# Nanobody variants against a HicB-like antitoxin

The target was a bacterial protein annotated as containing a HicB-like antitoxin domain.

Target sequence: MKGKYKIIIEWSQEDNAFVVSLPDIEVMQPCTHGESYQEALENAQDVLELLEEVYKQEEKSLPQPTFYG

Starting nanobody, numbered sequentially rather than by an antibody scheme: QVQLQESGGGLVQPGGSLRLSCAASGFTFDDYGMSWVRQAPGEGREWVSTIDISSGSTYYADSVEGRFTIARDNVKNTLYLLMDSLKSDDTAVYYCARALQLKGHFIFNYWGQGTQVTVSS

Predicted complex (target, then binder):
Amino acid sequence: MKGKYKIIIEWSQEDNAFVVSLPDIEVMQPCTHGESYQEALENAQDVLELLEEVYKQEEKSLPQPTFYG
Amino acid sequence: QVQLQESGGGLVQPGGSLRLSCAASGFTFDDYGMSWVRQAPGEGREWVSTIDISSGSTYYADSVEGRFTIARDNVKNTLYLLMDSLKSDDTAVYYCARALQLKGHFIFNYWGQGTQVTVSS
């Protein structure tokens, strides 16, 4: 998976965790979390890899990423 | 084309019961876990329950455990949520979602338009 997708990592006081959103991707958000920024980022990448496999089996592709300006 | 269509919502008094249904098409239903996720007015989405591809593995949020039962019919490609002992806090739009498992939690990449459940006196 080599897309350049936006990854938003935010601290959630309610969940006591770093929550992850992938705004370019059609999944319910937030979609994963971690106990640290590093874990949250690794989990975000795992989500993207999983979705790539699922969409490939369904003969679909992930949406095109959006870029900073 | 994946499609999920919820039905069975309505107005019910506290202590009442409802059965929600979700008709699935466009994918091999048996190959995926399925979930119910709800959203109350002005709030974020809250996971309710998941049933794995194995008919023996079900999971529930603490807020509904003992009151709600998730079930699936793989012949009819239909997911159910049997809701008993309903409380006003259960008022929400209920979404049927296709679930993918990742490291002990679930990702939802398809869901329906939802069905409204209102628990009011």

All structures and outcomes here came from computational predictions of the interface, and none was confirmed by experiment.

## 1. L102I

With L102I in the binder's CDR3, predicted binding stayed about where it was. Leucine lay against target D46 and V47, and isoleucine also reached L50 on the same helix, while binder I107 shifted from target V27 to L51. Rebranching a hydrophobic side chain of the same size apparently mattered little, and the starting design remained the baseline.

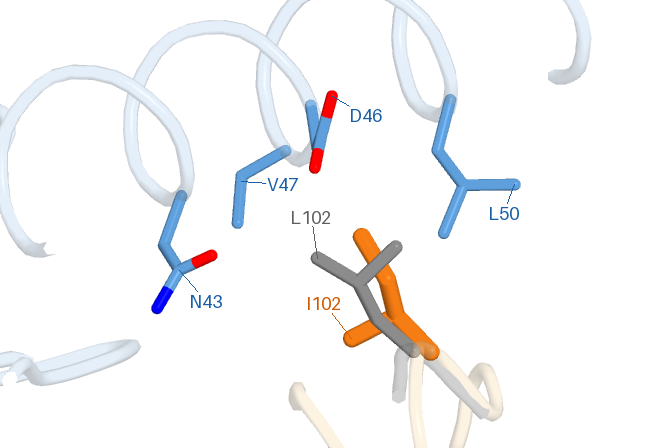
L102I beside target N43, D46, V47 and L50, with the old side chain gray, the new one orange and target residues blue. These views use one predicted model apiece and draw its polar contacts as dashes; some don't hold up in repeat predictions, and the text doesn't count them.

## 2. I107T

Modelled with the target, the CDR3 mutant I107T appeared to be a far weaker binder. Isoleucine had rested against target V27 and V47, whereas the mutant could not be placed reliably. The smaller, polar threonine was probably a poor partner for these valines.

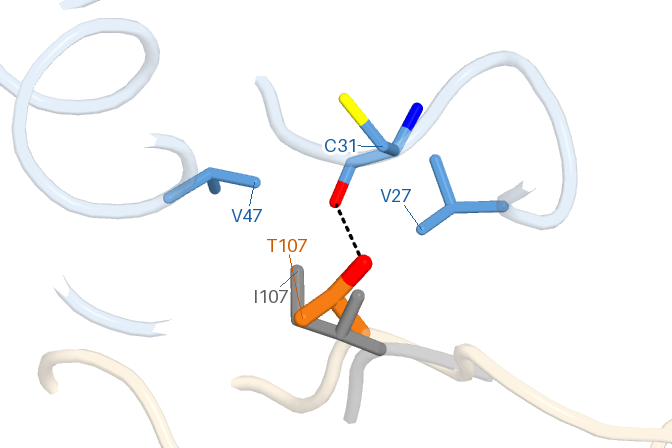
I107T with target V27, C31 and V47.

## 3. N109K

Following N109K in CDR3, the complex was predicted to be less stable. Asparagine had contacted target L51. The mutant had no dependable binding arrangement, so a penalty for lysine's length or positive charge could only be inferred.

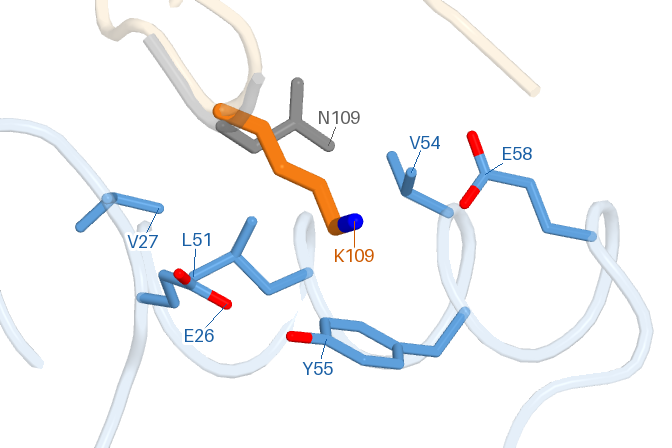
N109K with target E26, V27, L51, V54, Y55 and E58.

## 4. Y32F

Per the model, Y32F in CDR1 probably enhanced recognition of the target. Tyrosine had hydrogen-bonded to target E58, while phenylalanine, lacking the hydroxyl, only grazed it. The contacts did not explain the gain, though they suggested that this bond was dispensable. Y32F entered the baseline.

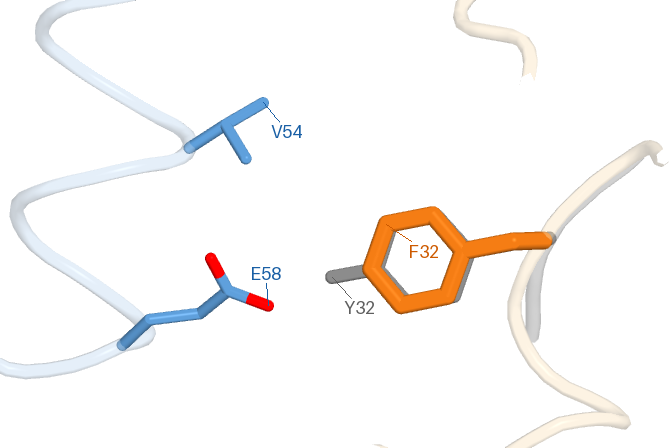
Y32F with target V54 and E58.

## 5. R98Y

The affinity of the CDR3 mutant R98Y was estimated to be far lower than that of the new baseline. Arginine had formed a salt bridge with target E58, and with tyrosine the binder's placement became uncertain. Losing the positive charge opposite the glutamate was a likely cause.

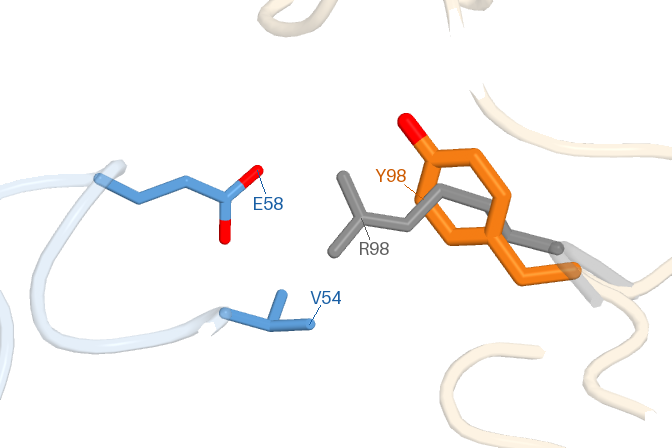
R98Y laid onto the earlier design's pose, with target V54 and E58.

## 6. R98H

Predicted binding strength for R98H seemed far lower than for the baseline. The salt bridge to target E58 disappeared, and histidine found no consistent partner. Shorter than arginine and mostly uncharged, it presumably could not supply the same pairing. R98 was kept.

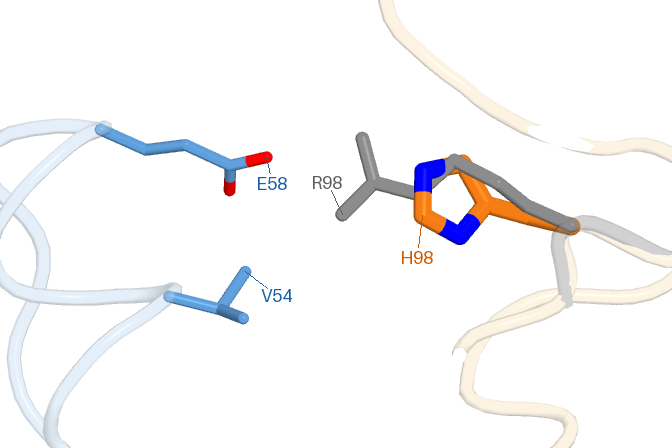
R98H with target V54 and E58.

## 7. Q101Y

When it came to Q101Y in CDR3, computed binding was essentially unchanged. Glutamine and tyrosine both merely brushed target L50, so the aromatic ring apparently had little surface to cover. The edit was not carried forward.

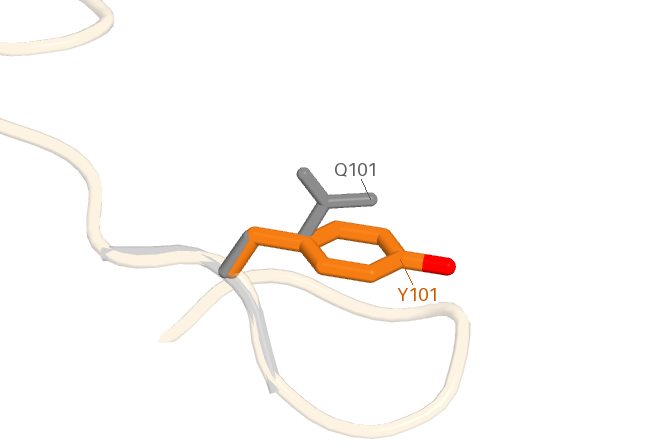
Q101Y, with no target residue close enough to be drawn.

## 8. L102F

In the modelled complex, L102F looked like a stronger binder. In the baseline, leucine touched target D46, V47 and L50; phenylalanine kept these and extended to T32 and N43. Binder K103 also settled against target D46, and binder H105 against target H33. The larger nonpolar ring probably filled the space between the target's helix and strand more completely. The baseline became Y32F+L102F.

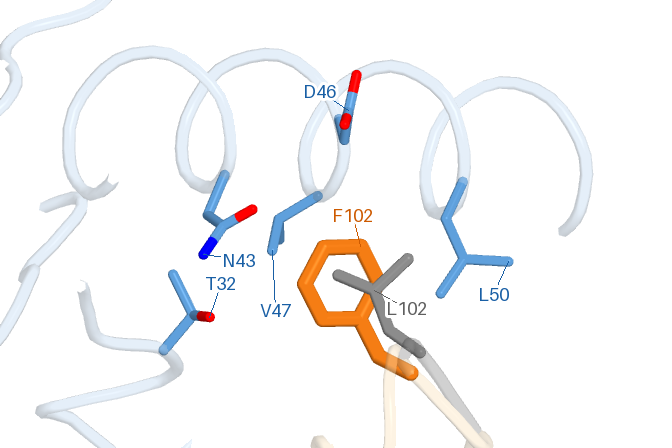
L102F with target T32, N43, D46, V47 and L50.

## 9. K103V

After K103V in CDR3, the predicted complex was less stable. Lysine had hydrogen-bonded to target N43 and lain along D46 in a salt bridge, whereas the short, uncharged valine made no lasting contact. Neighbouring binder F102 also lost target T32 and L50, suggesting that the lysine helped seat the ring. K103 stayed.

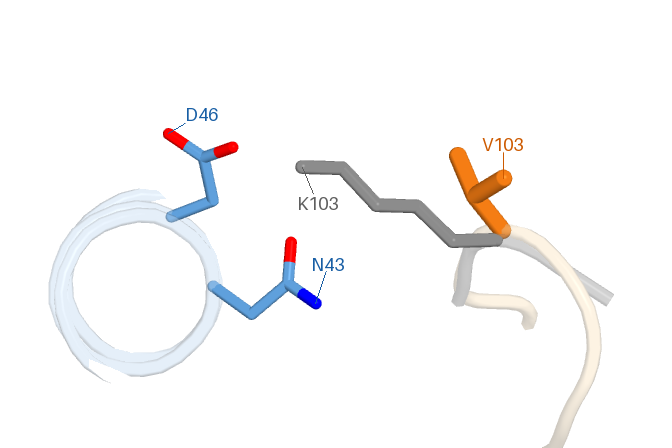
K103V with target N43 and D46.

## 10. F108Y

According to the model, F108Y in CDR3 probably left recognition intact. Both residues leaned on target M28 and shared a backbone-to-backbone hydrogen bond with it, an interaction that needs no side-chain hydroxyl. Binder H105 lost its contact with target H33 at no evident cost. The baseline kept F108.

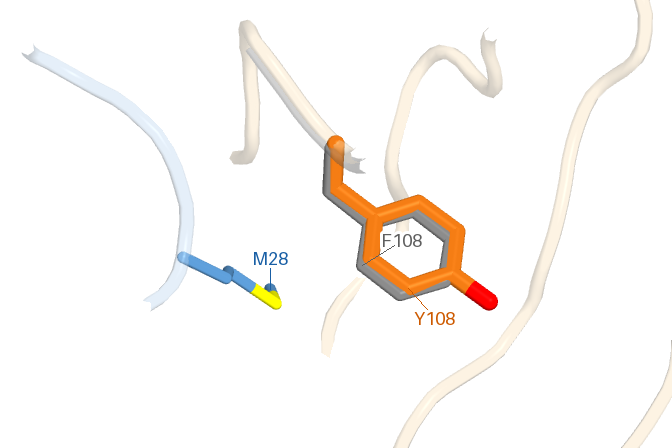
F108Y with target M28.

## 11. R98N

Estimated affinity for R98N was lower than for the baseline. The neutral asparagine gave up the salt bridge to target E58 and did not reliably engage the target. Binder F32 moved against target V54 and E58, but binder D31 brought its negative charge near E58. The contact between binder H105 and target H33 was lost, as was the hydrogen bond from binder Y110 to target K60. As with tyrosine and histidine, the missing charge pair was the likeliest cause, and the edit was dropped.

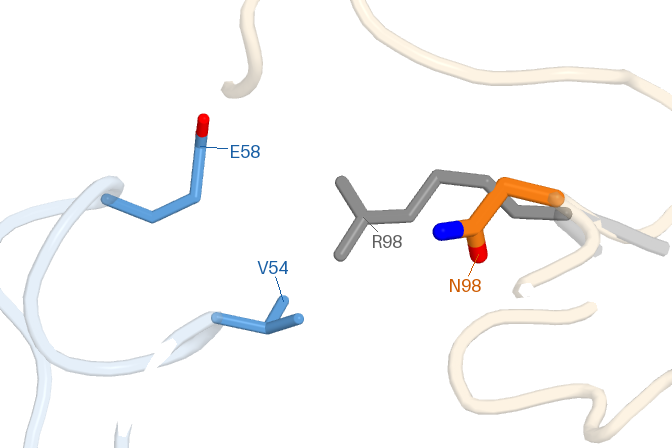
R98N with target V54 and E58.

## 12. F102Y

Modelled binding strength for F102Y seemed lower than for the baseline. Tyrosine hydrogen-bonded to target N43 and D46 and still met V47, but lost phenylalanine's contacts with T32 and L50. Binder K103 lost both its packing and its salt bridge with target D46, and binder L100 parted from target L50. The hydroxyl may have competed with the lysine, costing more than its new bonds returned. F102 was retained.

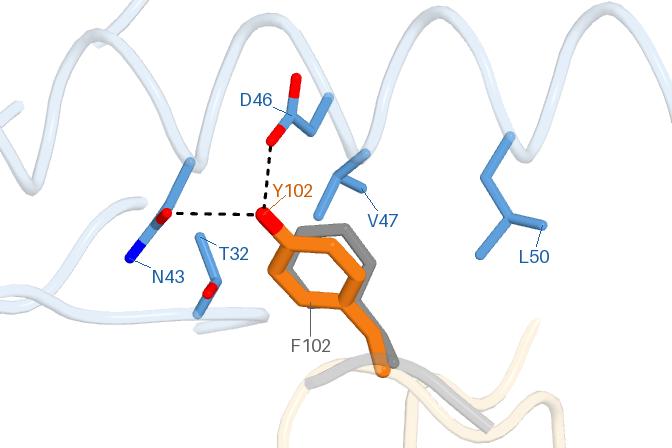
F102Y with target T32, N43, D46, V47 and L50.

## 13. N109D

With N109D, predicted binding to the target got better. In the baseline, asparagine only skimmed target E26, V27, L51, V54 and Y55, whereas aspartate sat against Y55 and hydrogen-bonded to it. Binder F32 gained contact with target V54, while binder L100 lost target L50. A carboxylate is a good acceptor for a tyrosine hydroxyl, which plausibly accounted for the gain. The baseline became Y32F+L102F+N109D.

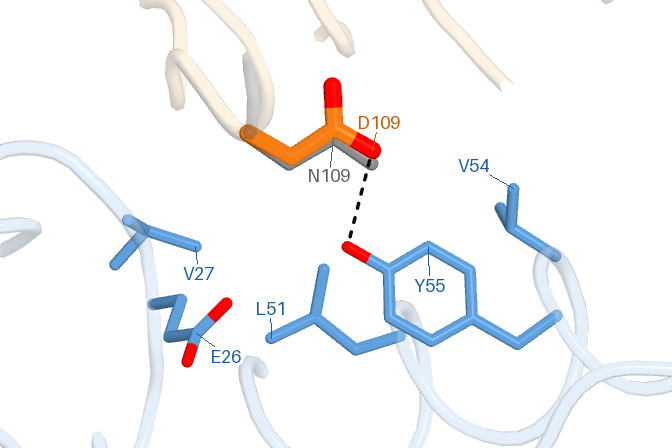
N109D with target E26, V27, L51, V54 and Y55.

## 14. D109K

The D109K mutant, modelled with the target, was seemingly a far weaker binder. Lysine touched target V27, V54 and Y55 and formed a salt bridge with E58, but lost the hydrogen bond to Y55 and approached the positively charged target K60. Binder F32 also left target V54. Repulsion and the lost bond probably outweighed the new contacts, consistent with the earlier setback for lysine here. D109 stayed.

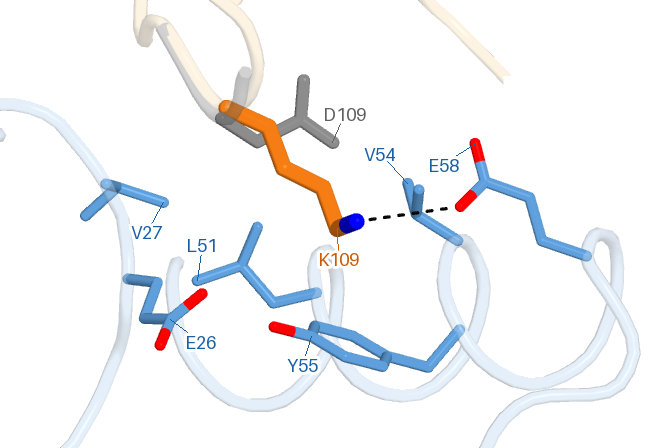
D109K with target E26, V27, L51, V54, Y55 and E58.

## 15. Q101W

Following Q101W, the complex was computed to be about equally stable. Like glutamine, tryptophan made only glancing contact with target L50. Even a large ring seemed to gain nothing at this peripheral position, so Q101 remained.

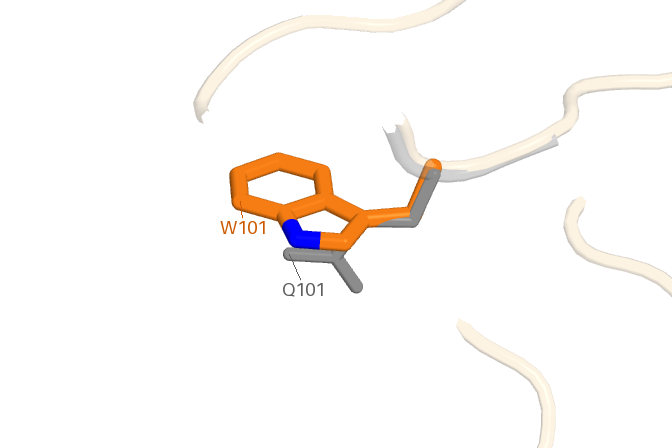
Q101W, with no target residue near enough to be shown.

## 16. F108I

Per the model, F108I probably left recognition of the target much as it was. Isoleucine preserved both the backbone hydrogen bond and the packing with target M28. Binder Y110 picked up target Y55, while binder framework residue W111 lost target E26. An aromatic ring appeared unnecessary here, but the edit brought no clear advantage and was not adopted.

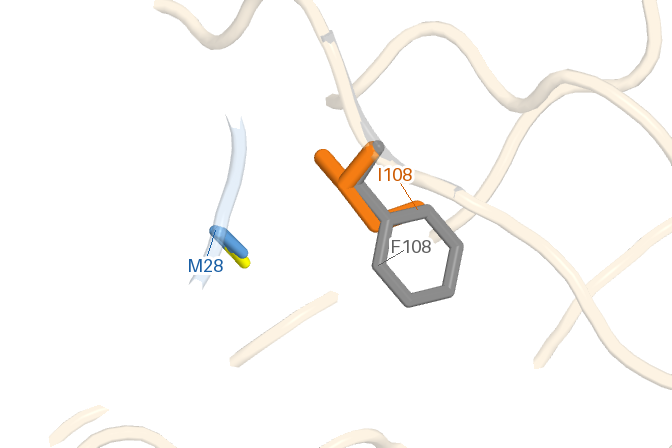
F108I with target M28.

## 17. I107E

The affinity of I107E was estimated to be far below that of the baseline. Glutamate kept the contact with target V47 but traded V27 for C31. Target T32 lost both its contact with binder F102 and its hydrogen bond to binder H105. A charge among nonpolar residues was probably costly, in line with the result for threonine, and I107 was kept.

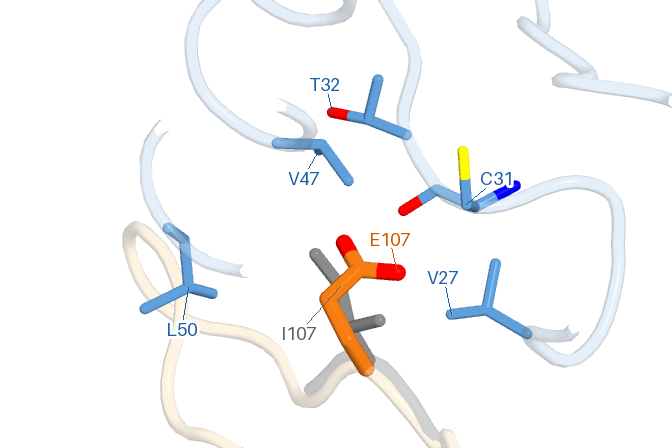
I107E with target V27, C31, T32, V47 and L50.

## The final design and the target's preferences

The best design overall was Y32F+L102F+N109D, which was predicted to bind far better than the starting nanobody.

Final sequence: QVQLQESGGGLVQPGGSLRLSCAASGFTFDDFGMSWVRQAPGEGREWVSTIDISSGSTYYADSVEGRFTIARDNVKNTLYLLMDSLKSDDTAVYYCARALQFKGHFIFDYWGQGTQVTVSS

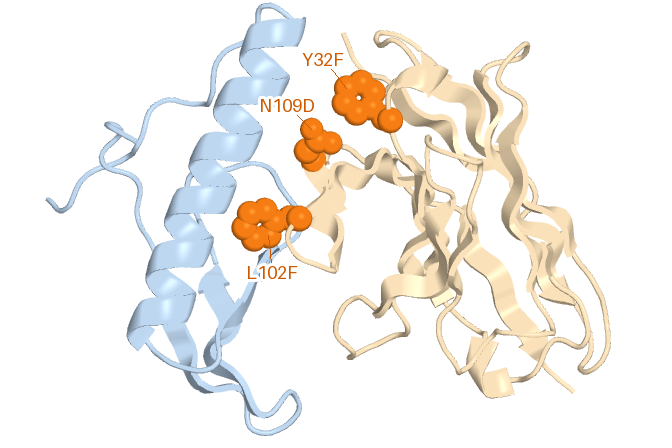
The whole final complex, with the target pale blue, the binder pale orange and the side chains of Y32F+L102F+N109D as orange spheres.

The predictions favored an interface carried mainly by CDR3, with a nonpolar centre. Binder position 102 did best with phenylalanine, spanning target T32 and the helix from N43 to L50. Position 107 favored the hydrophobic isoleucine against target V27 and V47. In CDR1, phenylalanine was preferred to tyrosine at 32, and it ended up against target V54, as did binder L100.

Around that centre, the predictions favored matched polar pairs: binder R98 with target E58, binder K103 with target D46 and N43, and binder D109 with target Y55. Binder position 108 held target M28 partly through its backbone and accepted phenylalanine, tyrosine or isoleucine, while 101 was indifferent to the rings tried. Binder H105 met target T32, and framework residues V37, R45 and W111 met target M28, but none of these was varied.

The edits to avoid, by these predictions, were removing the positive charge at binder position 98 or 103, placing a polar or charged side chain at 107, adding a hydroxyl to the ring at 102, and putting lysine at 109. An extra hydrogen bond or salt bridge was not favored when it displaced one of the matched pairs.